Designing a small binder for a restriction enzyme domain

How does a small protein hold on to a surface that is both oily and charged? At this site, a helix and an exposed strand present aromatic and aliphatic side chains among aspartates and lysines. A partner has to cover the nonpolar parts while making up for any water it strips from the polar ones.

Our target is a type I restriction enzyme R protein N-terminal domain-containing protein from Crocinitomicaceae. The structures and binding effects are all model predictions, and experiments might show something different.

The target sequence is: MFPLLNLPKAELKIKDQKIWDILRKKYVLLTPEEWVRQHYIHYMTTYLGYSKNLMKSEYQVKYNQMAKRCDIVLFNTLLKPTVIVECKAPHIKITADTFYQIAKYHATLNADLLILTNGIQHVHALINSKENKIDFIQEPLTMAQLNDFTT

We start from this 78-residue minibinder: MPKKEKRPLSDEEFEKLLKRIRKLKKAGFKVVSELHGLDQDNEVTFEFRNEETGETETLTAVLTKEQKKAVLDLLLEQ

Folding the sequences together gives this model.
């Protein structure tokens, strides 16, 4: 079965080998990575104040002629990606190589907050692309904090 | 101590940098690092800020991409 995560407990809907995705509004195959993703969506919506209406899961964001797939993405009201969360299965160790690959892959989307998680370890990076700086923060921003950061 | 040479730190110099970063983390400093050039050998600046005291520190060095990854691994230990 799936391990206990370093995330708030979530009452997730599981049916057979599938788990309910509240963003895509359908059951999807329950994998170790999906277990992490659904817990993180619950964390964002229930504890951090993120609006489901501005979120997508396993969503393709188009940039130029290339598409960038995001595990979880939050958009602002101008439909700009502002938070990107990349999820890994709990047994995948979060390393500099993994963060580097994710950061490089998503760089052109210019999101304000990049999160990499395996449900046990979490990396939260505030990105200021204009100043070419990353601020590694201990906890993800709440929606209110994110609004203050971006204004 | 900033390095103005265009060569990466030696192993000895890099170990001293890692020790300095560990001391700053233990002292409660938060780290801001440059994203650009993570896959290149170039000059990088690390900014440290202690949220409780308001103290700041800046460390600048030329690092290989391998050295940059080692620093990032150290930062991710939190």
């Amino acid at each position: 079965m799936f391990p206990l995560l370093n995330l708030p407990k979530a009452e997730l809907k599981i049916k057979d080998q599938k788990i309910w995705d509240i963003l895509r509004k359908k059951y999807v195959l329950l994998t170790p990575e999906e277990w992490v993703r659904q817990h993180y969506i619950h964390y964002m919506t229930t504890y951090l104040g993120y609006s489901k209406n501005l979120m997508k899961s396993e969503y393709q964001v188009k940039y130029n002629q290339m598409a960038k797939r995001c595990d979880i993405v939050l958009f602002n009201t101008l439909l700009k990606p502002t938070v990107i969360v990349e999820c890994k299965a709990p047994h995948i160790k979060i390393t500099a190589d993994t963060f580097y690959q994710i950061a490089k892959y998503h760089a052109t989307l210019n999101a304000d907050l990049l999160i990499l998680t395996n449900g046990i370890q979490h990396v939260h990076a505030l990105i200021n692309s204009k100043e070419n700086k990353i601020d590694f923060i201990q906890e993800p921003l709440t929606m209110a904090q994110l609004n203050d950061f971006t204004t | 101590m900033p390095k103005k040479e265009k060569r990466p730190l030696s192993d000895e110099e890099f170990e001293k940098l890692l020790k300095r970063i560990r001391k700053l983390k233990k002292a409660g400093f938060k780290v801001v690092s440059e994203l650009h050039g993570l896959d290149q050998d170039n000059e990088v600046t690390f900014e440290f800020r202690n949220e409780e005291t308001g103290e700041t520190e800046t460390l600048t060095a030329v690092l290989t991409k391998e050295q940059k990854k080692a620093v990032l691994d150290l930062l991710l230990e939190q």

The binder meets the target mainly through its first strand and second helix. Every residue I mention with a number above 90 belongs to the target, and the rest belong to the binder. We compare each mutant with the best design so far, initially the starting design.

We begin with tyrosine in place of Leu72, a helix residue that rests against the target's Ala96, Phe99 and Phe136. The predicted affinity declines. The mutant has no dependable pose, so we cannot read its contacts, but a rigid ring with a hydroxyl may fit this nonpolar patch poorly.

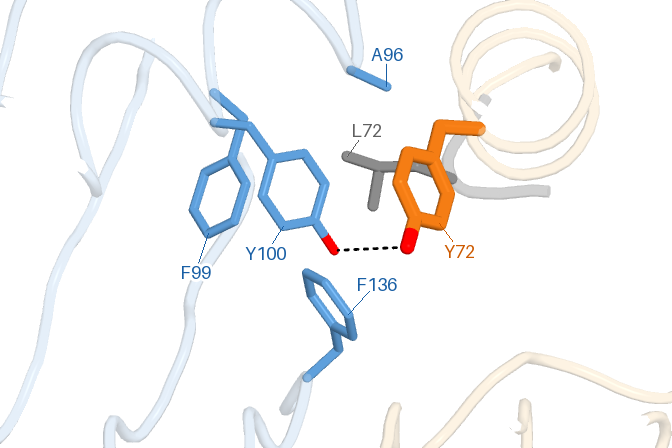
Tyrosine in place of Leu72 near Ala96, Phe99, Tyr100 and Phe136, with the old side chain gray, the new one orange and target residues blue. Each close-up shows one of several predicted models, with close polar atoms joined by dashes; the text counts only contacts that most of the models share.

One turn along the helix, we try tyrosine in place of Leu76, which lies against Thr95 and Val123. Set against the best design so far, this mutant is predicted to bind more weakly. Its placement is uncertain too. The spot may favor leucine's compact, nonpolar shape over something longer and more polar.

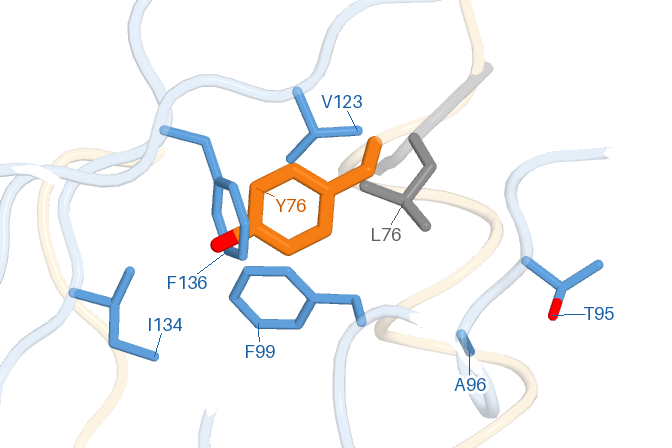
Tyrosine in place of Leu76, overlaid on the earlier pose near Thr95, Phe99 and Val123.

Next comes tyrosine in place of Lys30, a first-strand residue with no consistent target contact. After the substitution, the computed affinity is about the same. Tyrosine finds no lasting partner either, so the position probably lies outside the interface.

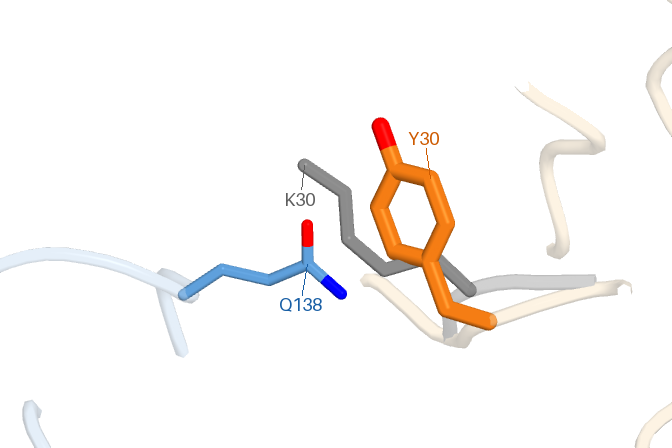
Tyrosine in place of Lys30 near Gln138, with the old binder overlaid on the new pose.

Now consider lysine in place of Leu72, the residue against Ala96, Phe99 and Phe136. The prediction is a drop in affinity. No clear binding arrangement emerges. Burying a charge among these side chains would be costly, and together with the tyrosine result, this suggests the patch wants a purely nonpolar group of about leucine's size.

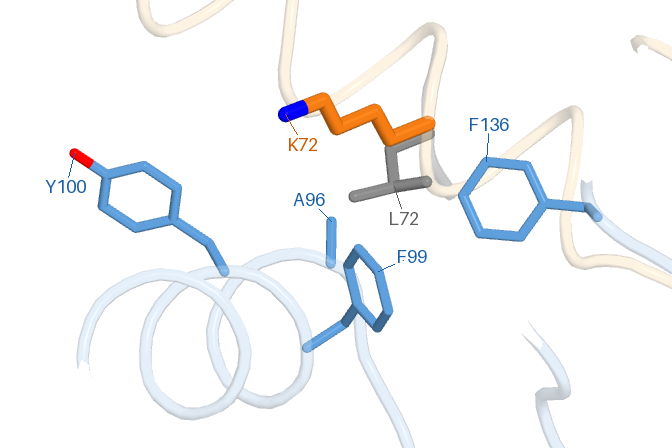
Lysine in place of Leu72, overlaid on the earlier pose near Ala96, Phe99 and Phe136.

On the strand, we put arginine in place of Val31, which only grazes Ile134, Asp135 and Phe136. This mutant is modelled as a roughly equivalent binder. Arginine lies against Phe136 and Glu34 picks up contact with Lys133, while Leu72 loses touch with Phe99. The gains and the loss may cancel.

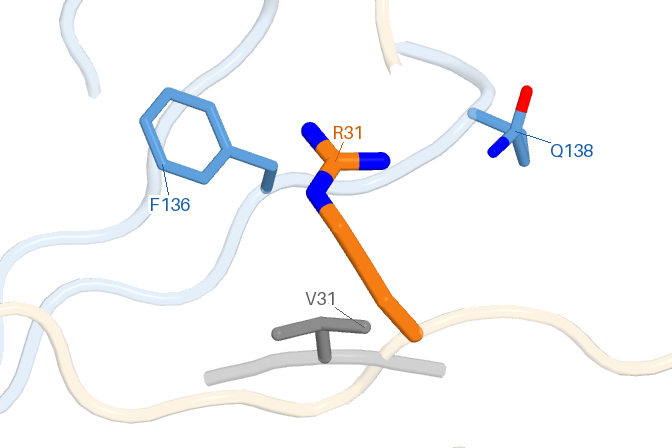
Arginine in place of Val31 near Phe136 and Gln138.

Next door, we try lysine in place of Val32, which sits against Lys133 and Asp135. The expected affinity stays about where it was. The lysine merely brushes Phe136, His36 shifts its packing from Asn132 to Lys133, and Leu72 leaves Phe99. Valine's side-chain contacts appear dispensable here.

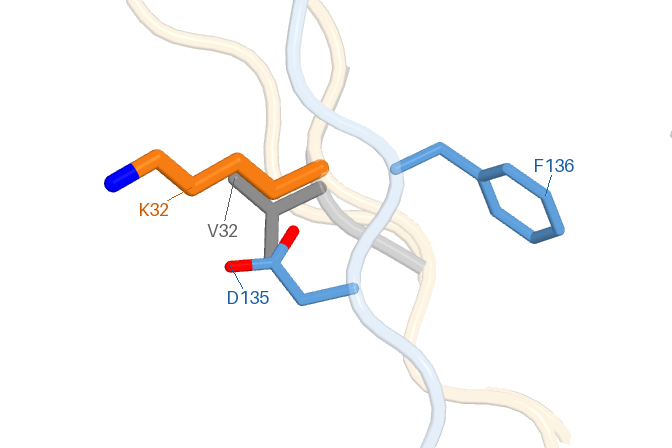
Lysine in place of Val32 near Asp135 and Phe136, with the old binder overlaid on the new pose.

What about phenylalanine in place of Glu34, a strand residue in only glancing contact with Asn132, Lys133 and Ile134? The prediction shows no real departure from the best design so far. The ring meets Phe136, and backbone hydrogen bonds link Phe34 to Ile134 and Val32 to Phe136. Ser33 reaches Asp135 and Leu35 reaches Lys133, while His36 stops packing against Asn132. The contacts do not explain why so much rearrangement has so little effect.

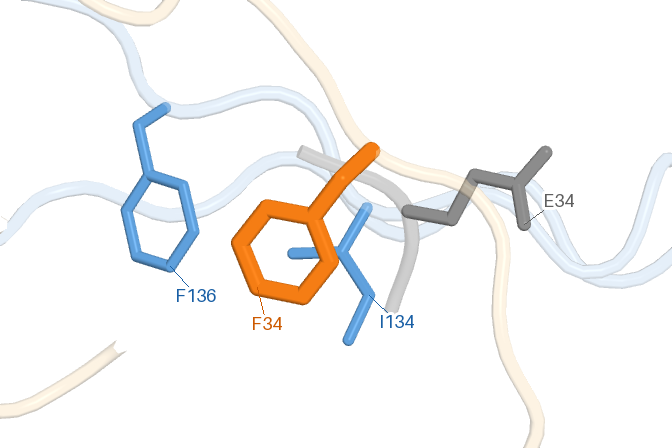
Phenylalanine in place of Glu34 near Ile134 and Phe136, with the old binder overlaid on the new pose.

On the second strand, we put phenylalanine in place of Glu47, which forms a salt bridge with Lys133. This mutant comes out as a weaker binder in the model. Its position on the target is unresolved. Phenylalanine cannot make that salt bridge, which may help anchor the starting arrangement.

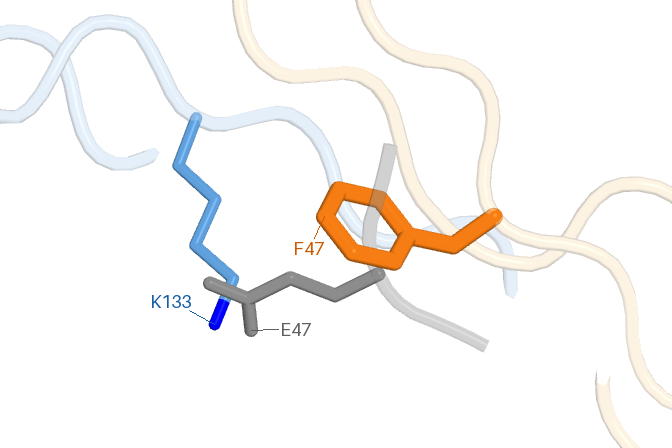
Phenylalanine in place of Glu47 near Lys133.

Back on the helix, we try leucine in place of Asp73, which touches Ala96 and hydrogen-bonds to its backbone. After this substitution, the predicted affinity is lower. The model cannot place the mutant reliably. Leucine's side chain cannot hydrogen-bond, so it probably leaves that part of the target's backbone without a partner.

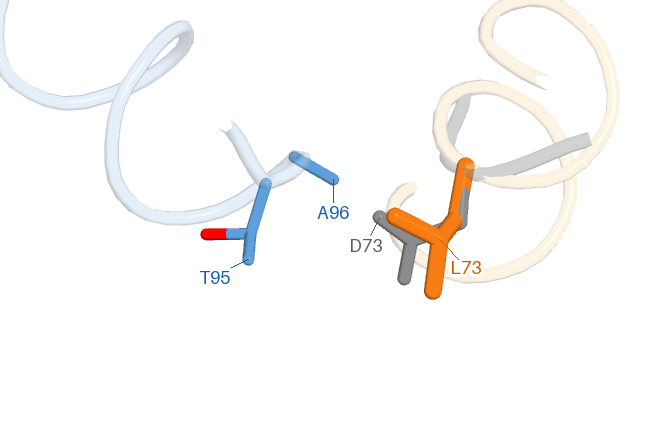
Leucine in place of Asp73, overlaid on the earlier pose near Thr95 and Ala96.

Then we have arginine in place of Lys69, a helix residue that lies against Asp97 and forms a salt bridge with it. The computed affinity shows essentially no change. Arginine keeps the salt bridge, although the packing against Asp97 goes, as does Leu72's contact with Phe99. Either positive side chain seems able to serve.

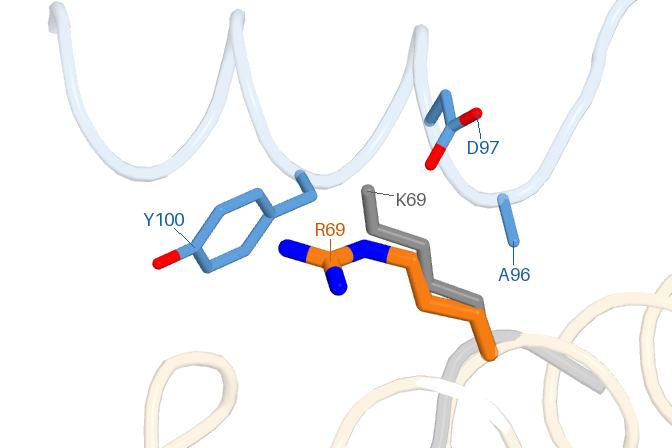
Arginine in place of Lys69 near Ala96, Asp97 and Tyr100.

In the loop after the first strand, we put lysine in place of Leu38, which rests on Tyr100. Set against the best design so far, this mutant is predicted to be a much stronger binder, and we carry the substitution forward. The lysine itself only skims Lys130 and Asn132. Elsewhere, Val31 settles against Phe136, Val32 makes a backbone hydrogen bond with it, and Ser33 meets Asp135, while His36 stops packing against Asn132 and Asp73 against Ala96. Tyr100 is now met by Glu34, Lys68 and Lys69. My inference is that removing leucine lets the binder reseat itself, since the lysine's own contacts hardly explain the gain.

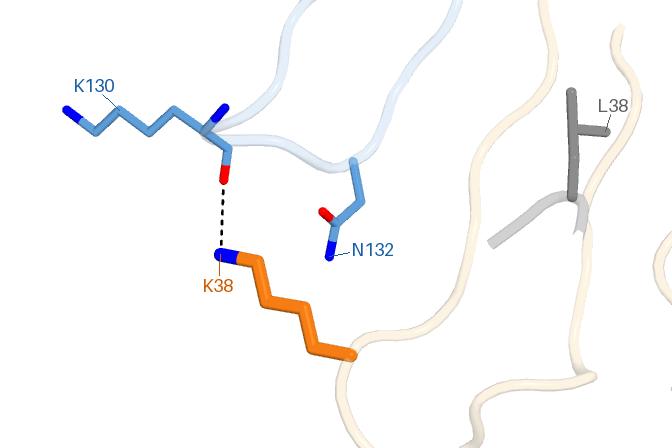
Lysine in place of Leu38 near Lys130 and Asn132, with the old binder overlaid on the new pose.

With Lys38 retained, we try aspartate in place of Glu34. The glutamate now hydrogen-bonds to Tyr100, lies against Tyr100 and Ile134, and pairs its backbone with Ile134. After the substitution, the modelled affinity is far lower. No trustworthy pose remains. Aspartate keeps the charge but is one carbon shorter, so it may fail to reach Tyr100. Phenylalanine was tolerated here in the starting design, where Glu34 had no such role.

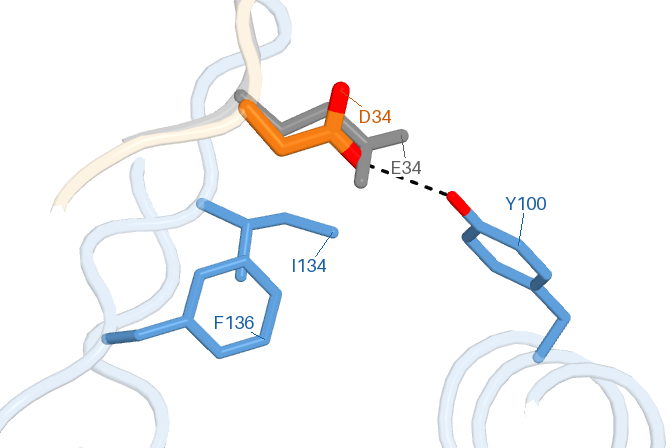
Aspartate in place of Glu34 near Tyr100, Ile134 and Phe136.

Next is glutamine in place of Lys69, which now touches both Asp97 and Tyr100 and keeps its salt bridge to Asp97. The predicted affinity declines steeply. Glutamine still touches Asp97 and hydrogen-bonds to it, but the salt bridge and the Tyr100 contact are gone. A neutral hydrogen bond is apparently a poor replacement for that combination.

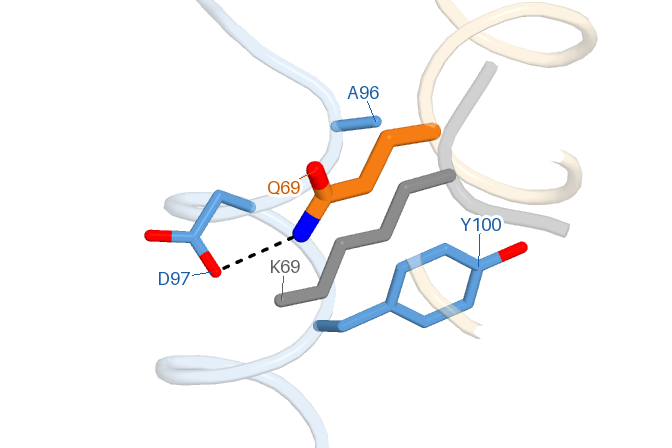
Glutamine in place of Lys69 near Ala96, Asp97 and Tyr100.

Now we put glutamine in place of Glu34, the partner of Tyr100 and Ile134. This mutant is expected to bind more weakly than the best design so far. Glutamine preserves the hydrogen bonds and the packing against Tyr100, and Asp73 regains its packing against Ala96, but the side chain no longer rests on Ile134. The loss is milder than with aspartate, suggesting that length matters most here, with the carboxylate adding something, perhaps as a better hydrogen-bond acceptor.

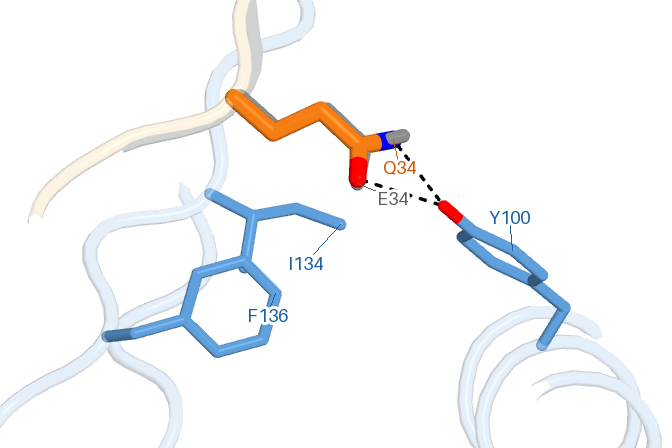
Glutamine in place of Glu34 near Tyr100, Ile134 and Phe136.

On the helix, we try serine in place of Lys68, which leans on Tyr100. Afterward, the computed affinity is much the same. Serine scarcely reaches the ring, and the packing of Glu34 against Ile134 and of Leu72 against Phe99 lapses. Lys68 therefore seems peripheral. This also cautions us against blaming the previous mutant's decline on the Ile134 contact alone.

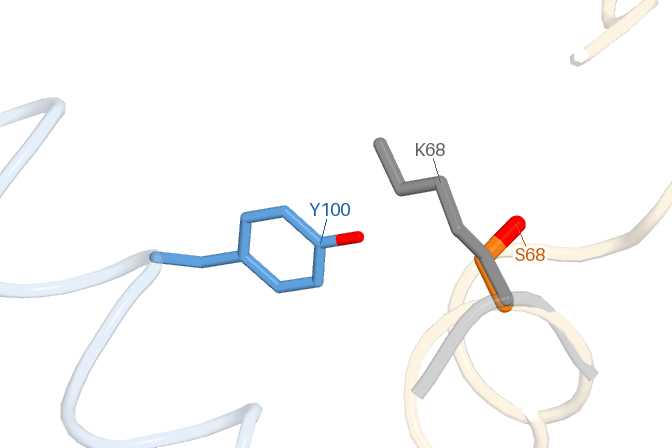
Serine in place of Lys68 near Tyr100.

Consider arginine in place of Leu76, which touches Thr95 and Val123 and has a backbone-mediated hydrogen bond with Gln121. The prediction is a large fall in affinity. The model finds no convincing way to seat this mutant. Like tyrosine, arginine is bigger and more polar than leucine, and its charge may be especially hard to accommodate here.

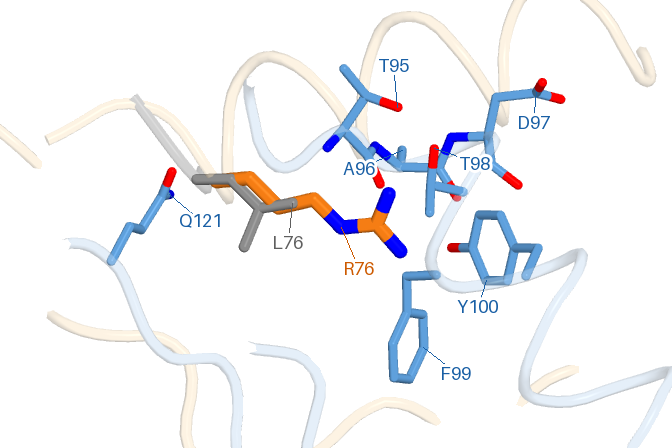
Arginine in place of Leu76, overlaid on the earlier pose near Thr95, Phe99 and Gln121.

We turn to phenylalanine in place of Lys69, the residue that contacts Tyr100 and pairs its charge with Asp97. This mutant is a weaker binder by prediction. The ring touches both target residues, but there is no salt bridge, and Glu34 stops packing against Ile134. Keeping the Tyr100 contact may be why it suffers less than glutamine. Of the replacements tried here, only the positively charged one holds its ground.

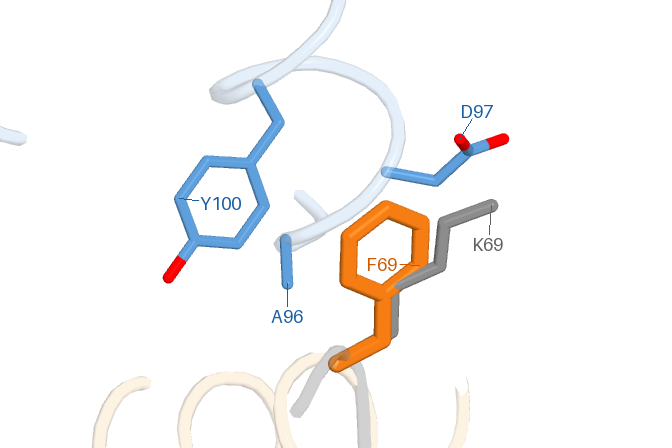
Phenylalanine in place of Lys69 near Ala96, Asp97 and Tyr100.

On the first strand, we put arginine in place of Ser33, which sits against Asp135. After this substitution, the predicted affinity is far higher, and we keep it. Arginine forms a salt bridge with Asp135 and lies along Lys133. That brings like charges close together, but the new ion pair and packing probably outweigh the repulsion.

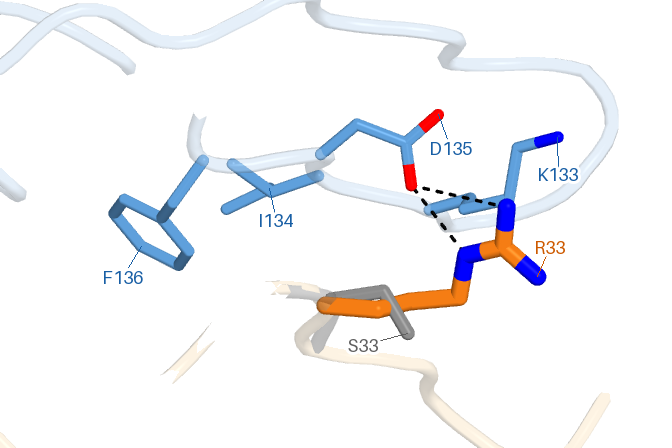
Arginine in place of Ser33 near Lys133, Ile134, Asp135 and Phe136.

The best design overall therefore carries lysine in place of Leu38 and arginine in place of Ser33. Its interface is modelled with confidence, and it is predicted to bind far more strongly than the starting design.

Its sequence is: MPKKEKRPLSDEEFEKLLKRIRKLKKAGFKVVRELHGKDQDNEVTFEFRNEETGETETLTAVLTKEQKKAVLDLLLEQ

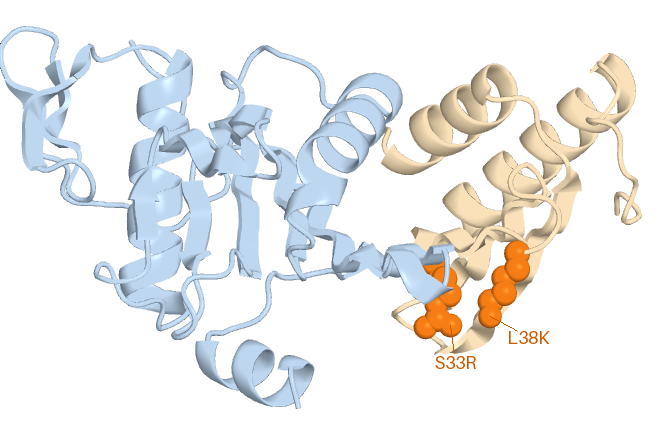
The final complex, with the target pale blue, the binder pale orange and the side chains that differ from the start as orange spheres.

So what does this target want? The predictions favor a binder strand whose backbone pairs with the target's, through Val32 with Phe136, Glu34 with Ile134, and His36 with Asn132. Along that strand, they favor arginine at 33 to reach Asp135 and glutamate at 34, long enough to hydrogen-bond to Tyr100. In the following loop, lysine is preferred to leucine at 38, probably for an indirect reason.

On the binder's helix, the predictions favor leucine at 72 against Ala96, Phe99, Tyr100 and Phe136, and leucine at 76 against Val123. They also favor a positive charge at 69 for Asp97 and aspartate at 73 for the backbone of Ala96. Positions 30, 31, 32 and 68 tolerate the side chains tried.

The predictions argue against larger polar or charged residues at either leucine, neutral residues at 69, leucine at 73, and shortening or neutralizing Glu34 once it engages Tyr100. Phenylalanine at 47 is also disfavored in the starting design, although Glu47's salt bridge is absent from the final interface. Overall, they favor compact nonpolar side chains on the oily patch, with polar and charged ones long enough to reach their partners around it.